Antibody Fv substitutions at the surface of SecA

The starting antibody covers a strand and adjoining loop of its target, a surface where acidic side chains mix with hydrophobic ones and backbone groups are open to hydrogen bonding. The target is preprotein translocase subunit SecA from Bacillales, possibly a single domain of it.

Target sequence: MYIVTFYEKSALVMSKLTTILPSVDEKITVKGRKGTVIKVDQIDERKIDVYVEFEKVVKKQVVIDDKKKKR

Starting Fv: VH: QVQLVQSGAEVKKPGSSVKVSCKASGYTFTSHSISWVRQAPGQGLEYLGYIFIKTGIKNYNDKFKGRVTITADKSTSTAYMELSSLRSEDTAVYYCARLPLSLSGNEPAVWGQGTMVTVSS VL: DVVMTQSPLSLPVTLGQPASISCRSSQSLVIGDEPPRLYWFQQRPGQSPRRLIYKVSNRSSGVPDRFSGSGSGTDFTLKISRVEAEDVGVYYCMQLSHHPPTFGQGTKLEIK

Here is the predicted structure of the unmutated complex.
Amino acid sequence: MYIVTFYEKSALVMSKLTTILPSVDEKITVKGRKGTVIKVDQIDERKIDVYVEFEKVVKKQVVIDDKKKKR
Amino acid sequence: QVQLVQSGAEVKKPGSSVKVSCKASGYTFTSHSISWVRQAPGQGLEYLGYIFIKTGIKNYNDKFKGRVTITADKSTSTAYMELSSLRSEDTAVYYCARLPLSLSGNEPAVWGQGTMVTVSS
Amino acid sequence: DVVMTQSPLSLPVTLGQPASISCRSSQSLVIGDEPPRLYWFQQRPGQSPRRLIYKVSNRSSGVPDRFSGSGSGTDFTLKISRVEAEDVGVYYCMQLSHHPPTFGQGTKLEIK
């Protein structure tokens, strides 16, 4: 069992206990966000840091017509 | 008891590669990491990288830009460091070491005897 | 990379007198609630380094109690309360709190 902590740059995204170790270049999903593993560092016998480059989500802005008549 | 025994001195030409071995004994090889450190004549210590034996996870000093490859053979309890595209500046004593990367930090640090690598034309 | 800066780089000491070596890091070695992973090594002439102090202040097995370490954050000190002839060598600090691990330049201790 390893303590695996996922990072976006320097920001902690999540930690979990697992026997499954991600590999560099692996496509993964962390807390519903898709990304690619760019670095895996083992800190000690049980602690592993995984750095993920998450996919950029381009959301279309919905233009809302504010001319709704309130009565 | 705990020992790290390295391969013998090497003389290399610029542009070639060297591979230094580090045989571990006296402890459970797969339970620890092996680090590689070098020391140019009259200079200080410079870190090259490490490998955690059980997982095979490696980390390298980016200064070497992929010229360093660290591997291990669990069946022979031996770690290896290969340095490619040798330059005269790579002339140094190369050490393997079991450094305490663990937070517990209670295990003694153990250093190999060093391997002199001389790069000359 | 975290730069480790030692002072002095050369330390001549009279036998039996105290010695003090400073080591400063370019960034804090405290990560979360974890103690700084700051180590001191001694390298006697012609020998491999040996660990003297781990995690700032803990002496390794077989290290005399005249050696002590202290410090926090970015400033760390190795002290030898009474220098003996066998203490001649080069002393290095090393941090493992940040990747990659990095060493100080070394402090050469000599008997004058």
């Amino acid at each position: 069992m390893y303590i695996v902590t996922f990072y976006e740059k320097s920001a902690l995204v999540m930690s979990k206990l697992t026997t499954i170790l991600p590999s560099v270049d692996e496509k993964i999903t962390v807390k519903g966000r898709k990304g690619t593993v760019i670095k895996v560092d083992q800190i000690d016998e049980r602690k592993i840091d995984v750095y993920v480059e998450f996919e950029k989500v381009v959301k279309k802005q919905v233009v809302i017509d504010d001319k709704k008549k309130k009565r | 008891q705990v020992q790290l025994v390295q391969s013998g001195a090497e003389v290399k030409k610029p542009g070639s590669s060297v591979k230094v071995s580090c045989k571990a004994s006296g402890y459970t090889f797969t339970s620890h990491s092996i680090s590689w450190v070098r020391q140019a004549p009259g200079q200080g210590l410079e870190y090259l990288g490490y490998i955690f034996i059980k997982t095979g996870i490696k980390n390298y000093n980016d200064k070497f830009k992929g010229r360093v490859t660290i591997t291990a053979d669990k069946s022979t309890s031996t770690a290896y460091m290969e340095l490619s595209s040798l330059r005269s500046e790579d002339t140094a004593v190369y050490y393997c070491a079991r450094l305490p990367l663990s937070l517990s930090g209670n295990e003694p640090a153990v250093w190999g005897q060093g391997t002199m690598v001389t790069v000359s034309s | 990379d975290v730069v480790m800066t030692q002072s002095p780089l050369s330390l001549p000491v009279t036998l039996g007198q105290p010695a003090s070596i400073s080591c400063r890091s370019s960034q804090s070695l405290v990560i979360g609630d974890e103690p700084p992973r700051l180590y001191w090594f001694q390298q006697r002439p012609g020998q491999s380094p040996r660990r003297l102090i781990y995690k700032v202040s803990n002496r390794s097995s077989g290290v005399p109690d005249r050696f002590s370490g202290s410090g926090s954050g970015t400033d760390f000190t190795l002290k030898i309360s009474r220098v003996e002839a066998e203490d001649v060598g080069v002393y290095y600090c090393m941090q493992l709190s940040h990747h990659p691990p990095t060493f100080g330049q070394g402090t050469k201790l000599e008997i004058k």

Every structure here, and every gain, loss or tie, is a computational estimate rather than a measurement. Numbering is sequential along each chain. Binder residues are labelled VH or VL, and unlabelled residues belong to the target. Each candidate is built on and compared with the template, the best design so far.

1. VL H99G removes a CDR-L3 side chain that rests against D41. With this substitution, the binder is predicted to grip the target about the same, and the template stays. Glycine hardly reaches D41, while VH L101 and VH L103 gain contacts with E45. The histidine's packing appears dispensable, or is offset by those gains.

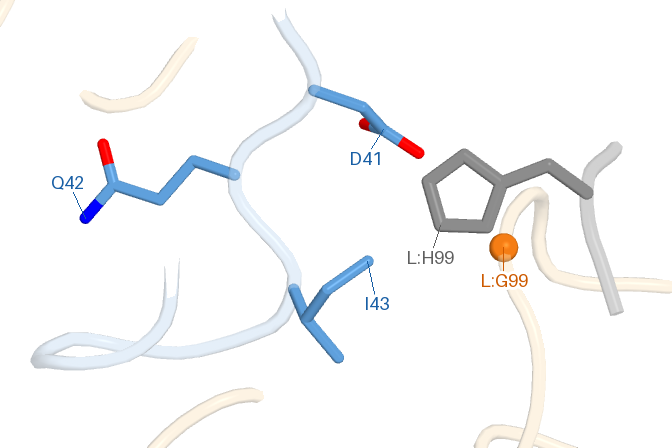
VL H99G beside D41, Q42 and I43, with the old side chain gray, the new one orange and target residues blue. In every panel, a dashed line is a polar contact in that particular model; the text goes by what most predictions agree on, which may be fewer bonds.

2. VL R37D + VL H99F replaces an arginine salt-bridged to D44 and the histidine against D41. This variant's predicted binding underperforms the template, and the pair is dropped. No reliable pose emerges. An aspartate near acidic D44 may be repelled, but the two effects cannot be separated.

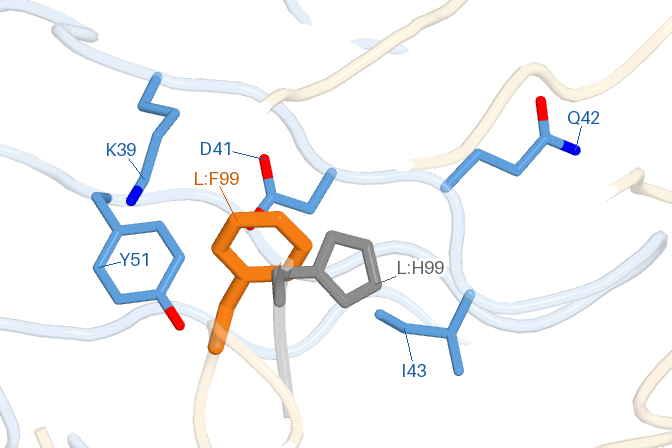
VL H99F with target K39, D41, Q42, I43 and Y51.

3. VL E34D shortens a CDR-L1 glutamate that just brushes K47. If it goes ahead, the template is expected to be the better binder, so glutamate stays. The variant cannot be placed with confidence. Since the charge is unchanged, reach may matter, although so faint a contact explains little.

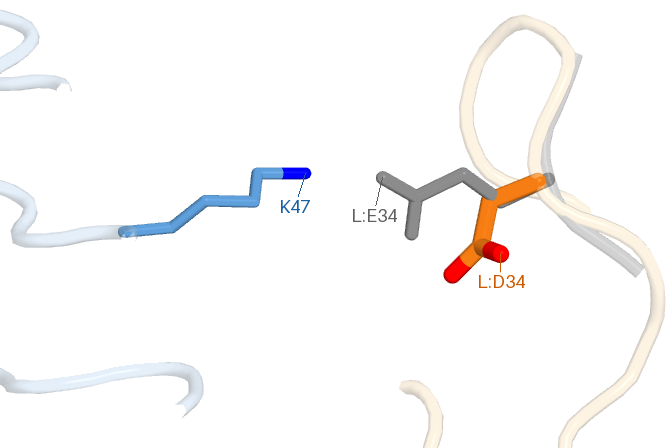
VL E34D near K47, with the variant laid onto the earlier design's pose.

4. VL D33F puts an aromatic ring in place of a CDR-L1 aspartate with no lasting target contact. The predicted direction for binding is sharply upward, and this becomes the template. The ring only grazes L12, but the pose shifts. VL I31 now lies against Y7 and S10, VH N59 moves its hydrogen bond from D41 to the V40 backbone, and VH I57 leaves D41. The gain probably reflects this reseating more than the ring's own contact.

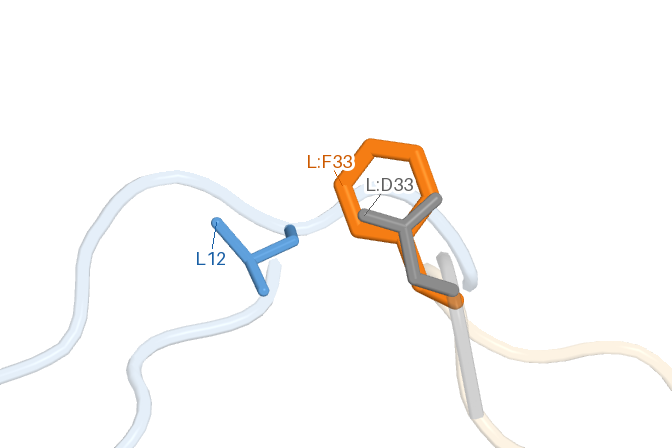
VL D33F near L12, with the old binder laid onto the new pose.

5. VL E34A trims the glutamate, which now forms a salt bridge with K47. With alanine, the modelled grip is worse, and the template stands. The small side chain makes no stable contact, and a salt bridge from VL R37 to D49 also disappears. Glutamate seems to support this cluster of charges.

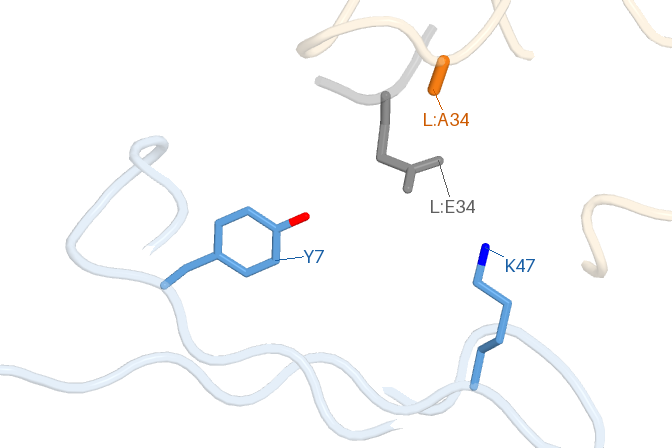
VL E34A with target Y7 and K47.

6. VH N59D + VL E34M alters an asparagine that touches K39 and bonds to the V40 backbone, along with the glutamate paired with K47. Predicted binding falls far short of the template, and neither is kept. The pose is uncertain. Methionine cannot form the salt bridge, and aspartate lacks asparagine's hydrogen-bond donor, so either could contribute.

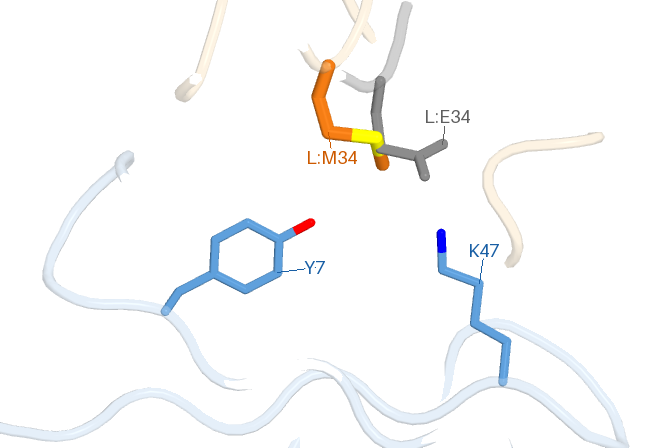
VL E34M near Y7 and K47, with the variant laid onto the earlier design's pose.

7. VH I57M exchanges a CDR-H2 isoleucine nestled against V40 and Q42. If it goes ahead, the template is expected to bind far better, so isoleucine remains. No dependable binding geometry is found. Both residues are hydrophobic, which suggests that a compact, branched shape fits better than a long, flexible one.

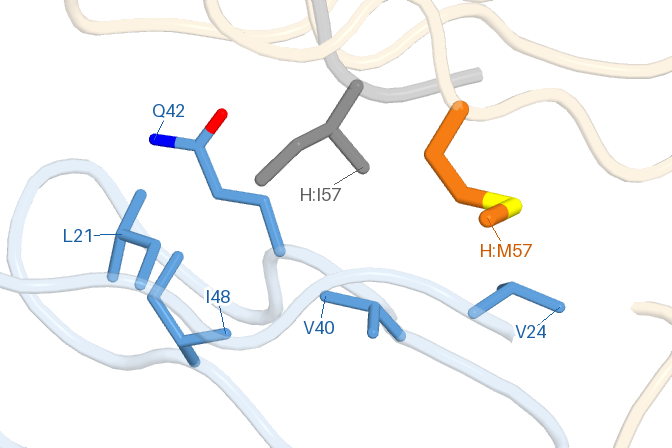
VH I57M among target L21, V24, V40, Q42 and I48.

8. VH N59Q + VL I31L lengthens the asparagine at K39 and V40 and reshapes the isoleucine against Y7 and S10. Computed binding heads steeply downward, and the pair is discarded. Both new residues keep their predecessors' contacts, so the contacts do not explain the loss, and neither substitution can be singled out.

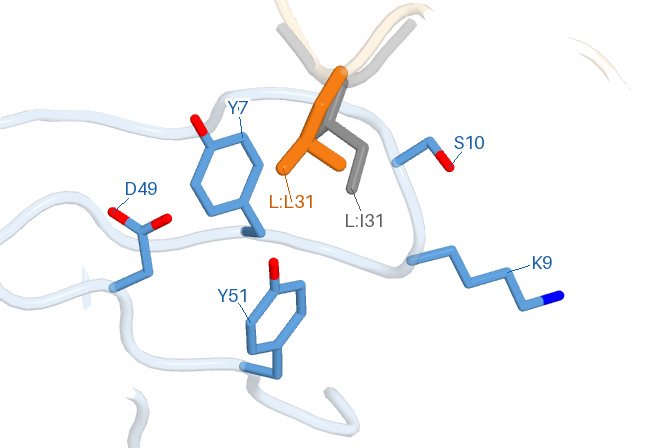
VL I31L with target Y7, K9, S10, D49 and Y51.

9. VL I31K gives a positive charge to the position lying against Y7 and S10. With lysine, the binder is predicted to grip better, and it becomes the template. The packing persists and a hydrogen bond to Y51 appears, while VH T55 loses touch with Y2. Lysine's carbon chain plausibly does the isoleucine's job while its amine reaches a polar partner.

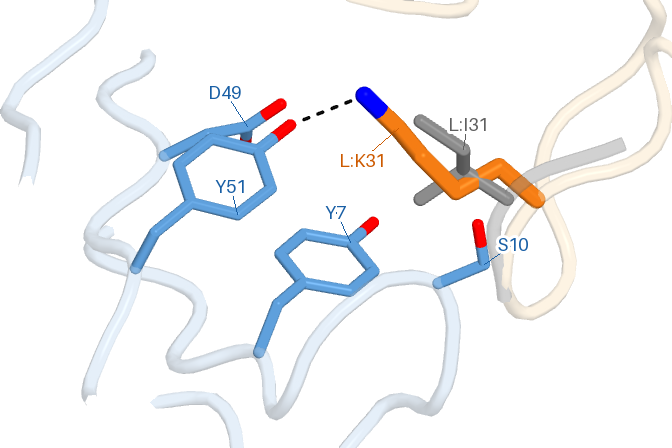
VL I31K with target Y7, S10, D49 and Y51.

10. VH F52D replaces a CDR-H2 ring spread across Q42, D44 and E45. The variant's modelled binding greatly underperforms the template, which is retained. Its placement is unresolved. The likely cost is twofold: a broad packing surface goes, and a negative charge arrives beside two acidic residues.

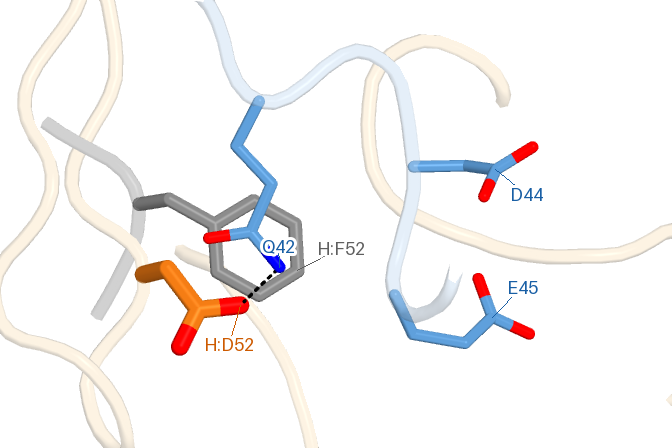
VH F52D with target Q42, D44 and E45.

11. VL F33Y adds a hydroxyl to the ring, which by now sits against L12. If it goes ahead, the template is predicted to be matched, so phenylalanine stays. Tyrosine keeps the L12 contact, and VH T55 regains Y2. The hydroxyl seems to add little.

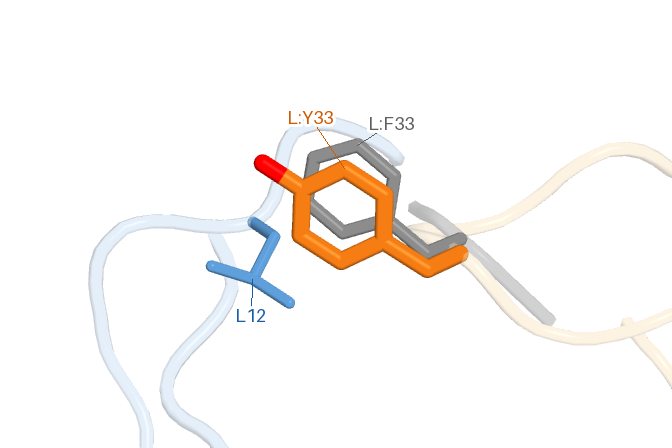
VL F33Y beside target L12.

12. VH Y50R replaces a tyrosine hydrogen-bonded to D41 and the Q42 backbone. The predicted direction is downward, and tyrosine is kept. Arginine bonds to the backbones of Q42 and I43 in a shifted pose. VH T55 trades packing on Q42 for Y2 and L21, VH N59 leaves K39 and bonds to D41, and VH S31 loses its bond to E45. A positive charge might suit this acidic stretch, but the rearrangement apparently costs more than it returns.

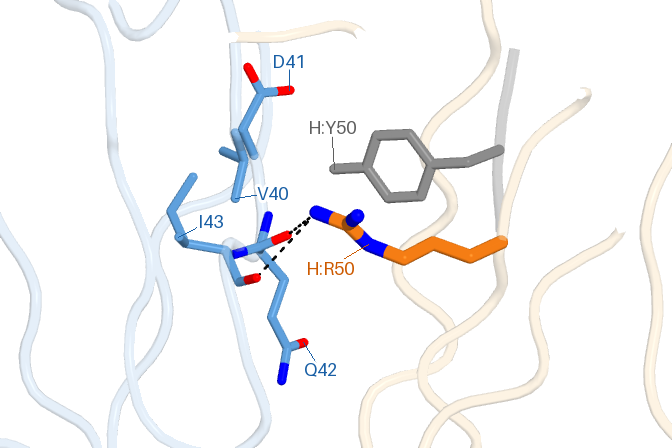
VH Y50R along target V40, D41, Q42 and I43.

13. VL R37S removes an arginine that touches I43 and pairs with D49 but lies near the like-charged K47. With serine, the computed grip is about the same, and the template is unchanged. Serine has no consistent partner, and VH T55 picks up Y2. Lost attraction and relieved repulsion may roughly cancel.

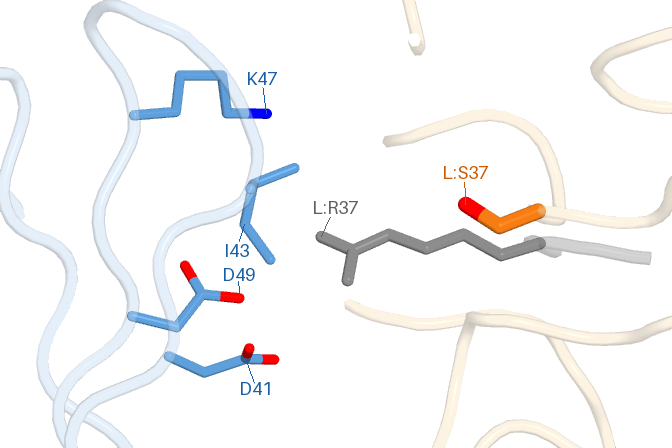
VL R37S with target D41, I43, K47 and D49.

14. VH P100N + VL P101Y replaces prolines in CDR-H3 and CDR-L3, neither in steady contact with the target. The variant's predicted binding outperforms the template, and both are carried forward. Asparagine hydrogen-bonds to the I43 backbone, and tyrosine to D41. VH K54 gains a salt bridge to E45, VH T55 meets Y2, and the VL H99 backbone bonds to K39, which VH N59 releases. New polar contacts and freer loops may both help, but the credit belongs to the pair.

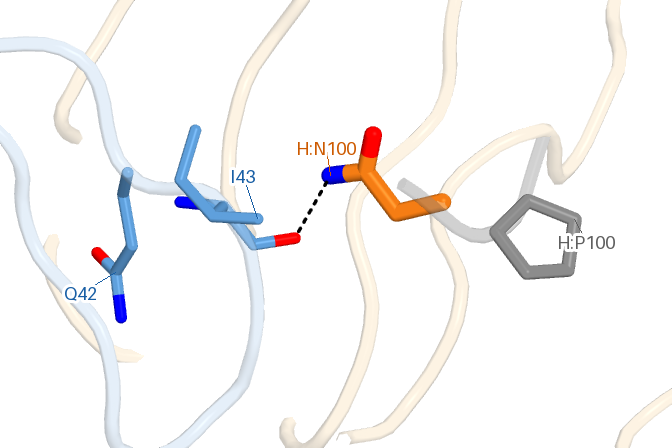
VH P100N beside target Q42 and I43.

15. VH N100V swaps the asparagine bonded to the I43 backbone for a nonpolar residue. If it goes ahead, the template is expected to be equalled, so asparagine stays. Valine leans on D44 and VH L103 on R46. The VH K54 salt bridge is lost, as are the S10 contacts of VL K31 and VL G32. Packing can apparently stand in for the hydrogen bond here.

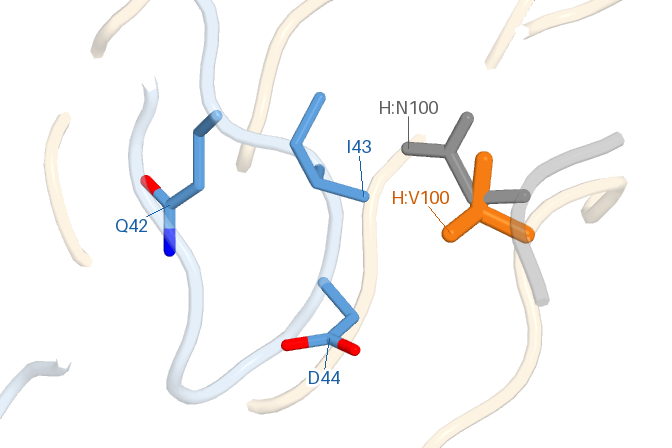
VH N100V with target Q42, I43 and D44.

The best design overall is candidate 14, carrying VH P100N + VL I31K + VL D33F + VL P101Y. It has a confidently modelled interface and is predicted to bind far better than the start.

Final Fv: VH: QVQLVQSGAEVKKPGSSVKVSCKASGYTFTSHSISWVRQAPGQGLEYLGYIFIKTGIKNYNDKFKGRVTITADKSTSTAYMELSSLRSEDTAVYYCARLNLSLSGNEPAVWGQGTMVTVSS VL: DVVMTQSPLSLPVTLGQPASISCRSSQSLVKGFEPPRLYWFQQRPGQSPRRLIYKVSNRSSGVPDRFSGSGSGTDFTLKISRVEAEDVGVYYCMQLSHHPYTFGQGTKLEIK

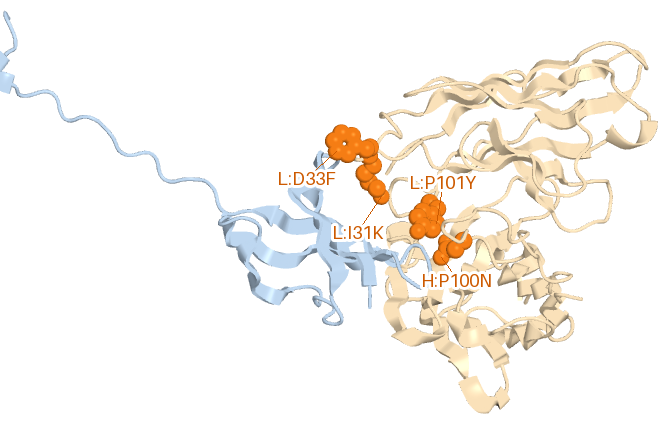
The whole final complex, with the target pale blue, the binder pale orange and side chains that differ from the start as orange spheres.

The predictions favor a binder that follows the target from V40 to E45 with CDR-H2: a hydrogen-bonding ring at VH Y50, a broad aromatic face at VH F52 and a branched hydrophobe at VH I57. VH N59 bonds to the target backbone, though its replacements are tested only in pairs. VH N100 and VL Y101 together are favored over prolines, with valine also acceptable at VH 100.

In CDR-L1, the predictions favor a long, amine-tipped side chain at VL 31, where lysine ends up packing against Y7, bonding to Y51 and pairing with D49. They also favor an aromatic residue at VL 33 and a full-length glutamate at VL 34, facing K47. VL 37 and VL 99 each tolerate a small residue in the templates tested. They argue against placing an acid beside D44 and E45, trading VH Y50 for arginine, and assuming that conservative changes such as VH I57M or VL E34D are harmless.